# Tuning a minibinder against a CRP-like cAMP-binding protein

The target is a CRP-like cAMP-binding protein from Granulicella aggregans.

Target sequence: MAADVEDMIVRLPQFTENMYLILHRHMHELEERYHESASDSVSRRLACTLIRLTEQIGIPNGEGAEIHISRYELAQMSGMTLFTVSRLISKWAKLGLIVPRREALVMLDSKRLDDLTSSGDPSVDDAAAAF

Starting minibinder: MTLAEYLAQLSPEEQHRVIMSARENRLFDAEQAGLEFDAAYEAATAGTEGMIAEVLRQLPELAERLERERRRGH

Folding the sequences together gives this model.
């Protein structure tokens, strides 16, 4: 470790307080995830956001269109928790719809994502991808 | 300038952004290592000491991103 973590706690009380507040918010996100993740409108809302971003700022590459946006920014933009955004992205990656990147993602199949969240039952697909 | 001195100079909003980026990158790394989502998410939000260690590990990269954003007038 370049610096002693205990020394950082003593020397940077404001940073430690910010860290504590962020971790405390994490507990609240866990309490909310049952309500959000059971809602079909959450999957559709994130999918619509990603499809719009693909059209507006997507950068073509050999796999699809890369979107440079963090999960935190997506959560703020779409009005859902970081947990829900991250979980949906993980599920859609397993389905081959997107490729996660560090603070980015690659849209592989906008049409299939649109179809999945607008016409199908995403809870069936969520259950199949849950393990 | 030390990593601790750099962190001390950041505004509370900048510190929040650095912490959130580190958490998100840790989640990404855990999933790439093969952890299932729930385990990866729990690992990404370790206790305060674990997150401080992770921020310090990532800080050179995160600081470069933050400085680029400052130069763009964000």

Every structure and outcome here is computed, and none is measured in an assay.

## A8→L/R23→K

With the starting design as the baseline, how does A8→L/R23→K affect predicted binding strength?

Result: Predicted binding strength increases greatly, and this mutant becomes the baseline.

In the binder's first helix, A8 only grazes target L12, whereas leucine packs against target M8, R11, L12 and F15 and makes a backbone hydrogen bond to R11. In the second helix, lysine keeps arginine's hydrogen bond to target H26 and salt bridge to E29, and reaches L82. The pose also shifts, and neither swap can be credited alone.

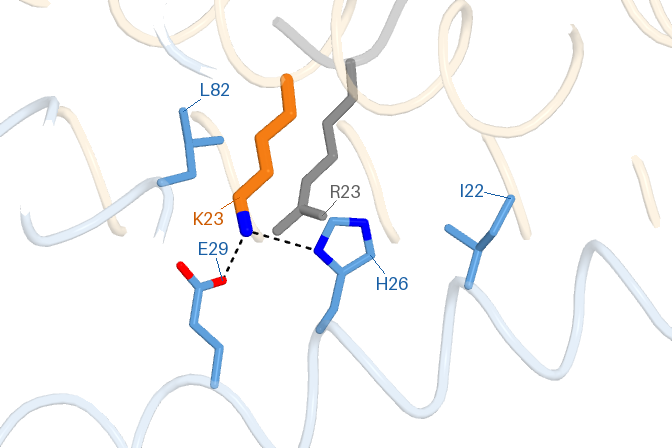
R23→K beside target I22, H26, E29 and L82, with the old side chain gray, the new one orange and target residues blue. Only one of the repeated predictions is pictured each time, with dashes for its possible hydrogen bonds; the text follows the consensus of the predictions, so the two can differ.

## E31→R/Y41→F

Does E31→R/Y41→F compromise predicted binding?

Result: Yes, predicted binding is severely compromised.

In the baseline, binder E31 in the second helix hydrogen-bonds to target S90, while Y41 in the third hydrogen-bonds to target E29 and rests on F83. The swaps reverse a charge and remove a hydroxyl. The mutant cannot be placed reliably, and either change could be responsible.

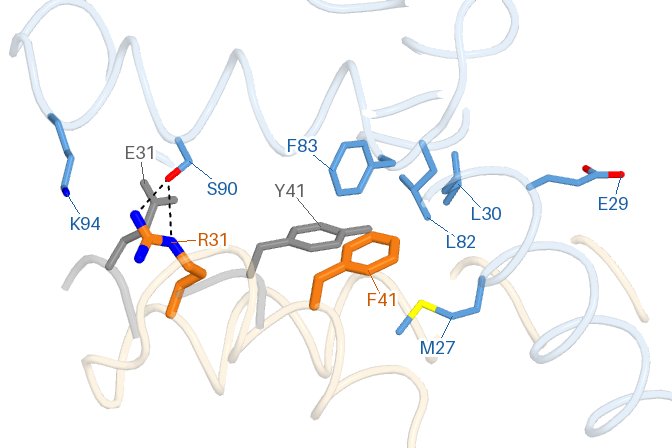
E31→R/Y41→F with target M27, E29, L30, L82, F83, S90 and K94.

## L27→N

Would L27→N count as affinity-maturing in the model?

Result: No, it sharply erodes predicted affinity.

Binder L27, in the second helix, only brushes target S86, so its contacts do not explain the loss of a dependable pose. Asparagine is polar and a poor helix former, and may unsettle the binder itself.

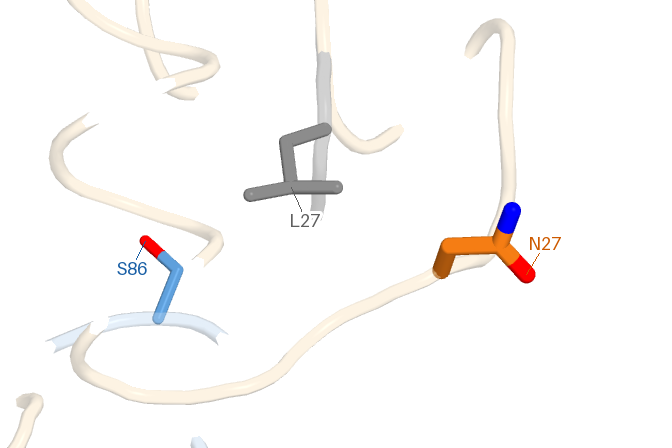
L27→N near target S86, with the mutant laid onto the baseline pose.

## E49→Q

In which direction does E49→Q shift predicted affinity?

Result: Downward; affinity likely drops.

Binder E49, in the third helix, packs against target H26. With glutamine the pose moves, leaving this residue with only a glancing contact to target V5, and binder L8 loses target F15. The cost may come from that wider rearrangement.

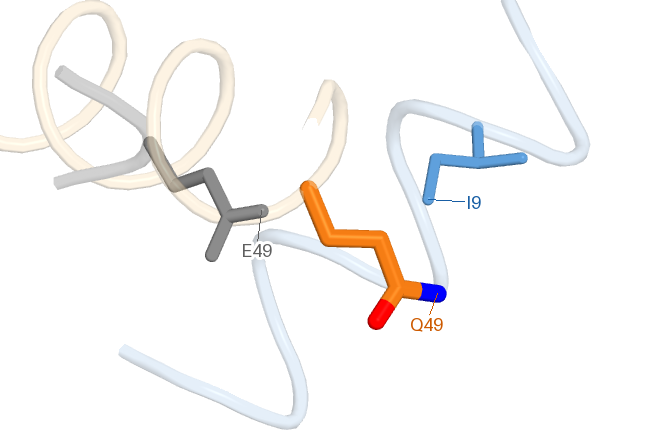
E49→Q near target I9, with the old binder laid onto the new pose.

## E24→D/E42→Y

What is the impact of E24→D/E42→Y on modelled binding strength?

Result: Modelled binding strength falls steeply.

Binder E24, in the second helix, lies against target S70 and R71 and hydrogen-bonds to the backbone of R71 and Y72. Binder E42, in the third, scarcely meets target R33. Aspartate may be too short to reach that backbone, but no reliable pose emerges, and the bulky tyrosine could also contribute.

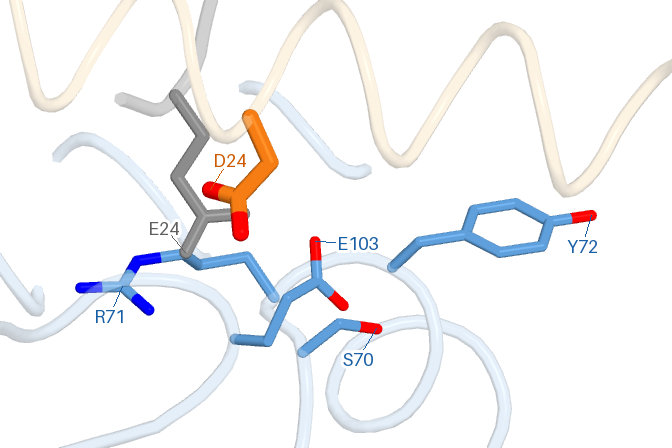
E24→D with target S70, R71, Y72 and E103.

## L8→S

Is predicted binding compromised by L8→S?

Result: No, predicted binding is intact, and the baseline keeps its leucine.

Serine gives up leucine's contacts and only skims target L12. As the pose shifts, binder L7 picks up target M8 and L12, and binder I19 picks up F15. These neighbors plausibly compensate.

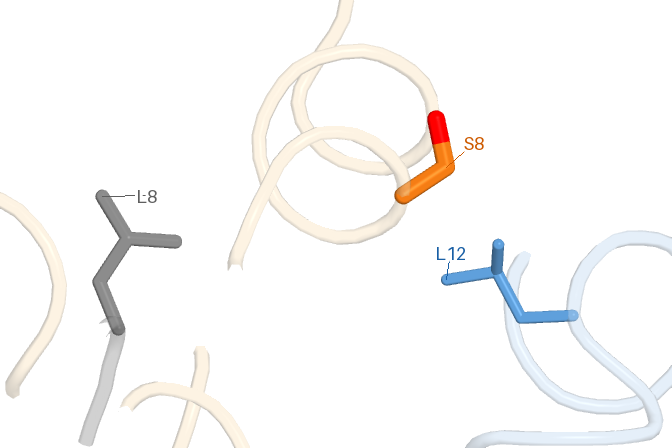
L8→S beside target L12, with the old binder laid onto the new pose.

## A53→E

Does the model treat A53→E as an affinity-maturing change?

Result: Yes, it raises predicted affinity, and E53 joins the baseline.

Neither residue makes steady target contact from this third-helix position. Elsewhere, binder Q15 and I19 gain packing on target M19, and binder P12 gains a backbone hydrogen bond to target N18. The benefit appears indirect, with no clear cause.

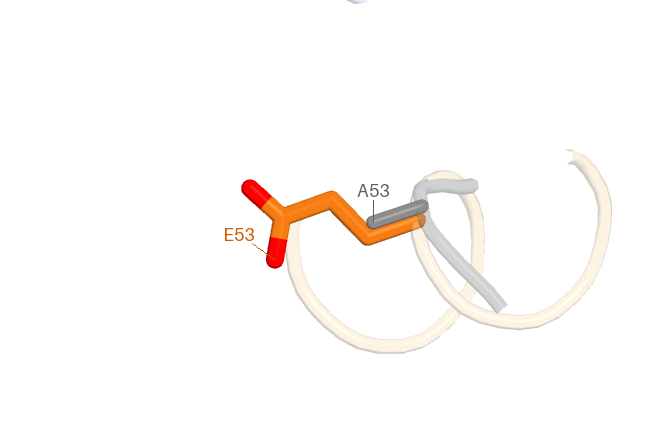
A53→E, with no target residue close enough to be drawn.

## L8→D

Which way does L8→D move predicted affinity?

Result: Downward; affinity is expected to fall.

Of leucine's partners, aspartate keeps only target L12. The pose shifts and binder L7 and I19 fill in, as with serine, but binder E24 loses its salt bridge to target R71 and binder Q15 leaves target M19. A negative charge may suit this largely oily patch less well than a small neutral group does.

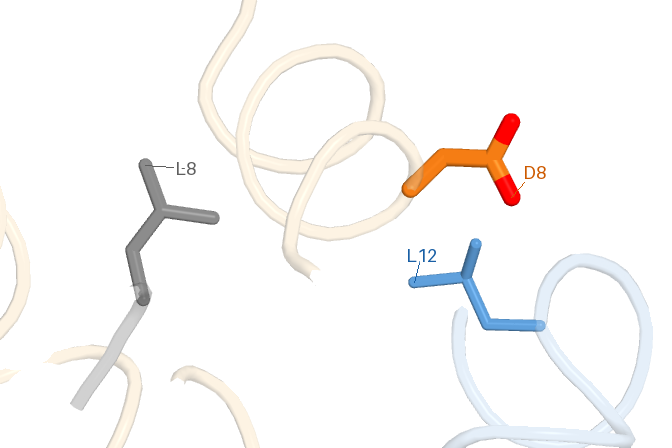
L8→D beside target L12, with the old binder laid onto the new pose.

## H16→D

How does predicted binding strength respond to H16→D?

Result: It is essentially unaffected in the model, and H16 stays.

Binder H16, in the second helix, packs against target I22 and Y72 and hydrogen-bonds to Y72. Aspartate retains a hydrogen bond to Y72 and trades the packing for a salt bridge to target R25, apparently an even exchange.

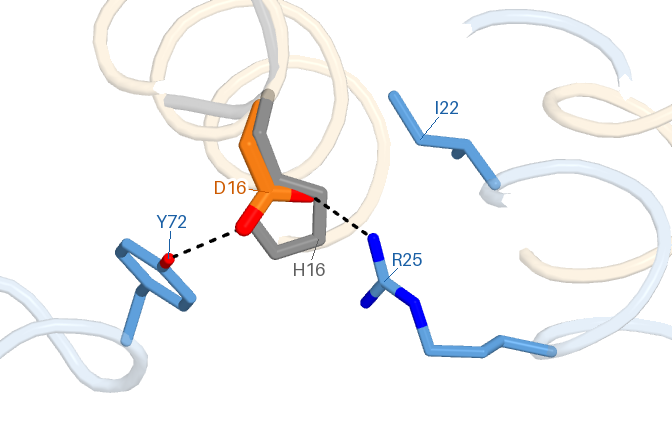
H16→D with target I22, R25 and Y72.

## E24→K/F37→L

Does E24→K/F37→L impair modelled binding?

Result: Yes, modelled binding is badly impaired.

Lysine cannot accept the backbone hydrogen bonds that binder E24 does, and it brings a like charge to target R71. Leucine replaces the third-helix ring that spans target F83, S86, R87 and S90. Either loss could explain why the mutant finds no convincing pose.

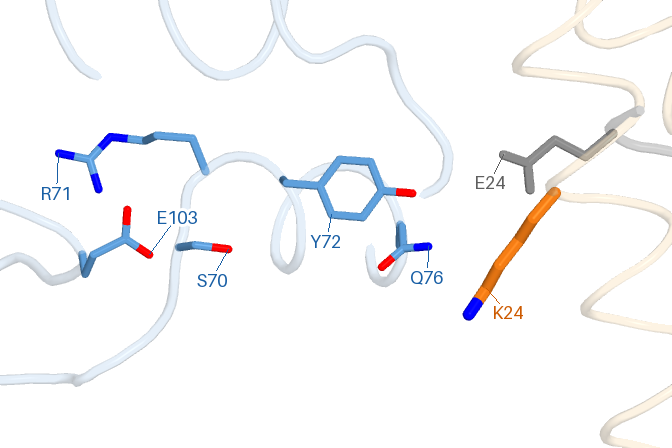
E24→K with target S70, R71, Y72, Q76 and E103.

## E49→I

Would E49→I be expected to mature affinity?

Result: Yes, predicted affinity improves, and I49 is carried into the baseline.

Glutamate touches target L23 and H26; isoleucine keeps both and adds M27 and L30. Binder E42 and T45 also reach target L30, and binder E53 reaches L23, although a few hydrogen bonds disappear elsewhere. This mostly hydrophobic stretch of helix seems to prefer a nonpolar partner, which glutamine does not supply.

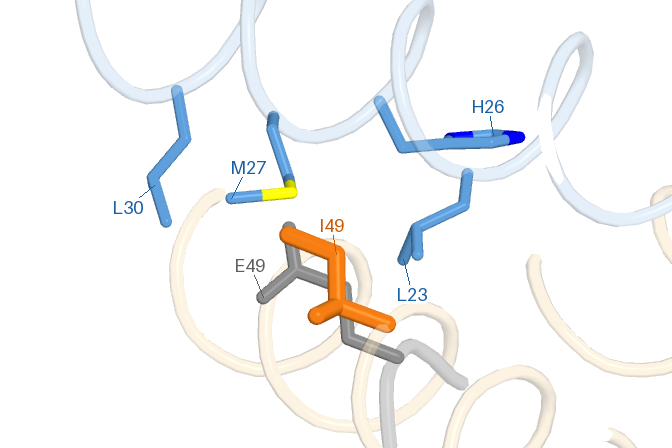
E49→I with target L23, H26, M27 and L30.

## Y41→M/E42→A

Where does Y41→M/E42→A send predicted affinity?

Result: Downward; affinity likely declines.

Methionine still meets target F83 but loses tyrosine's packing and hydrogen bond with target E29. Alanine gives up the salt bridge to target R33 and most of the contact with L30. Both swaps thin the third helix's interface, and their shares cannot be separated.

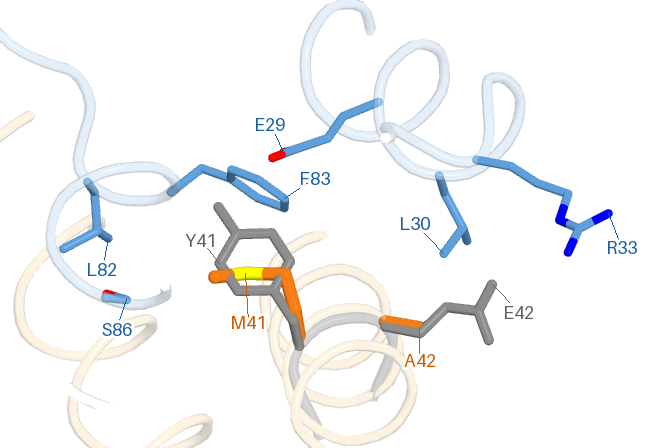
Y41→M/E42→A with target E29, L30, R33, L82, F83 and S86.

## L8→S/N25→D

What does L8→S/N25→D do to computed binding strength?

Result: Computed binding strength holds about level, and neither swap is kept.

Serine retains only target F15. In the second helix, aspartate replaces asparagine's hydrogen bond and packing against target R102 with a salt bridge, but also sits near the negative target E103. Attraction and repulsion may cancel.

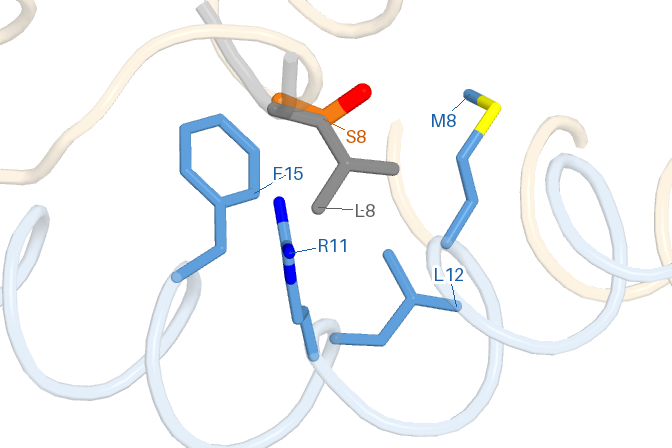
L8→S with target M8, R11, L12 and F15.

## M20→S

Does M20→S compromise binding in the model?

Result: Yes, predicted binding weakens.

Binder M20, in the second helix, spans target Y72 and L82, while serine reaches only Y72. Binder H16 also loses target Y72, and binder K23 loses L82. The long nonpolar side chain seems to hold this cluster together.

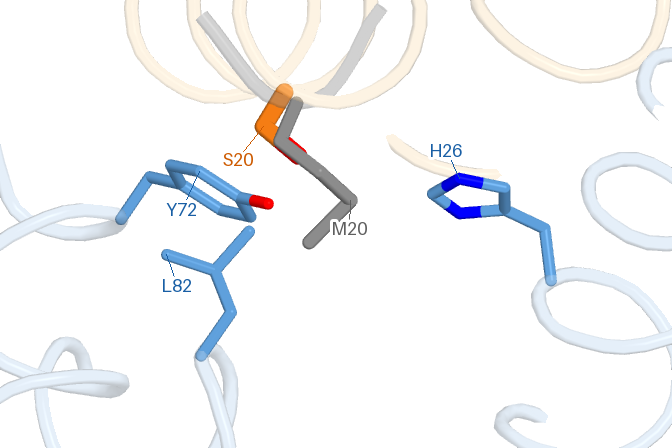
M20→S with target H26, Y72 and L82.

## L8→Y/Y41→R

Is L8→Y/Y41→R predicted to be affinity-maturing?

Result: No, it erodes predicted affinity.

Tyrosine at binder position 8 keeps target L12 and F15 but loses M8 and R11. Arginine at 41 packs against target Y34 and F83 and, despite its charge, loses E29. Salt bridges to target R71 and R33 also vanish. The decline cannot be pinned on either swap.

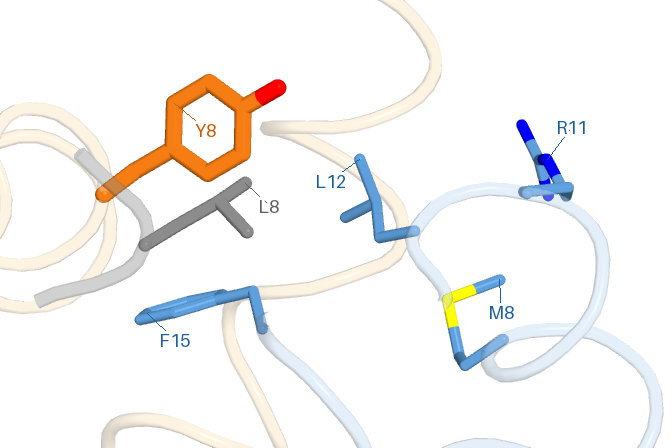
L8→Y with target M8, R11, L12 and F15.

## H16→Q

In which direction does H16→Q push modelled affinity?

Result: Neither direction; affinity is likely unchanged, and the baseline stands.

Glutamine still rests on target Y72 but loses the hydrogen bond to it and the contact with I22. Together with the aspartate mutant, this suggests a position that accepts varied polar side chains.

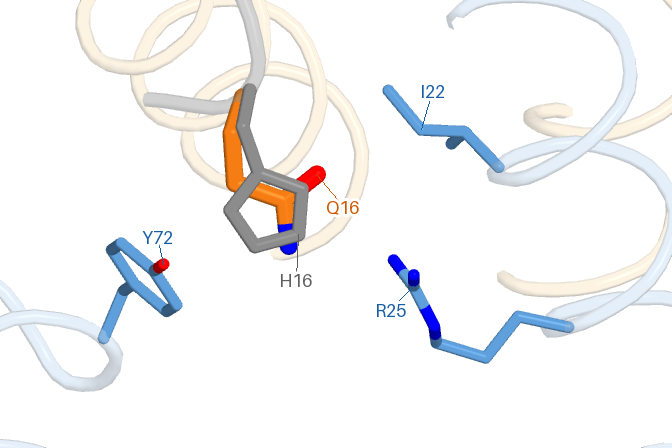
H16→Q with target I22, R25 and Y72.

## L8→A

How does L8→A affect predicted binding strength?

Result: Predicted binding strength barely moves, and L8 remains.

Restoring the original alanine leaves only the contact with target F15. Leucine's extra packing thus looks dispensable here. That hints that R23→K matters more in the first mutant, though it is never tested alone and the baseline has since changed.

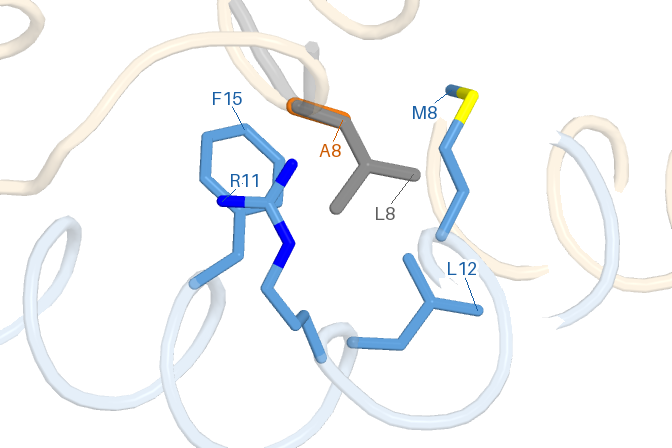
L8→A with target M8, R11, L12 and F15.

## L66→I

Does L66→I harm predicted binding?

Result: No, predicted binding holds, and the baseline is unchanged.

Late in the third helix, binder L66 packs against target V5, M8 and I9. Isoleucine keeps the latter two, while binder R70 loses its salt bridge to target E6. A similar hydrophobic side chain appears to suffice.

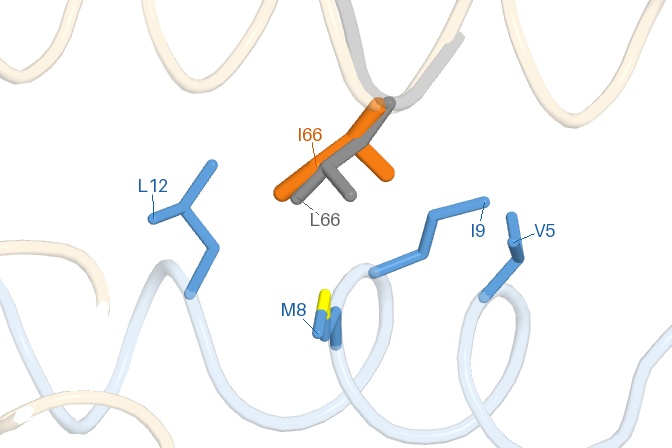
L66→I with target V5, M8, I9 and L12.

## Y41→F

Would Y41→F mature affinity in the model?

Result: No, predicted affinity stays flat, and Y41 is retained.

Phenylalanine cannot hydrogen-bond to target E29, but still packs against E29 and F83 and adds R33 and L82. The hydroxyl appears optional. This points to E31→R as the likelier problem in the earlier pair, though the baselines differ.

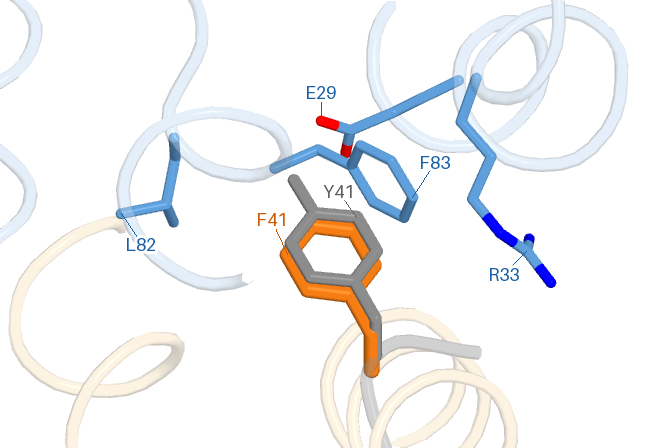
Y41→F with target E29, R33, L82 and F83.

## What this target wants

The best design carries A8→L/R23→K/E49→I/A53→E and is predicted to bind far better than the start, with a confidently modelled interface.

Final sequence: MTLAEYLLQLSPEEQHRVIMSAKENRLFDAEQAGLEFDAAYEAATAGTIGMIEEVLRQLPELAERLERERRRGH

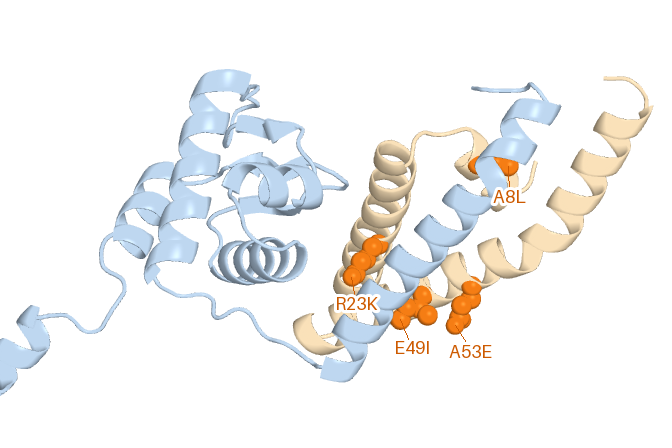
The final complex, with the target pale blue, the binder pale orange and side chains that differ from the start as orange spheres.

The predictions favor hydrophobic packing along the target's long helix, most clearly from isoleucine at binder position 49 against target L23, M27 and L30. They also favor a long nonpolar side chain at binder position 20, bridging target Y72 and L82, and leucine at 27 and glutamate at 53, for reasons the contacts leave unclear.

On evidence from paired swaps, they favor lysine at binder position 23 facing target H26 and E29, glutamate at 24 against the backbone of target R71 and Y72, and glutamate at 31 near target S90. Aromatic rings at binder positions 37 and 41, both on target F83, look worth keeping, as does binder E42 beside target R33.

There is more freedom at binder position 8 (leucine, alanine or serine), 16 (histidine, aspartate or glutamine) and 66 (leucine or isoleucine). The predictions disfavor aspartate at 8, serine at 20, asparagine at 27 and glutamine at 49, and suggest caution about shortening E24 or reversing the charge at 24 or 31.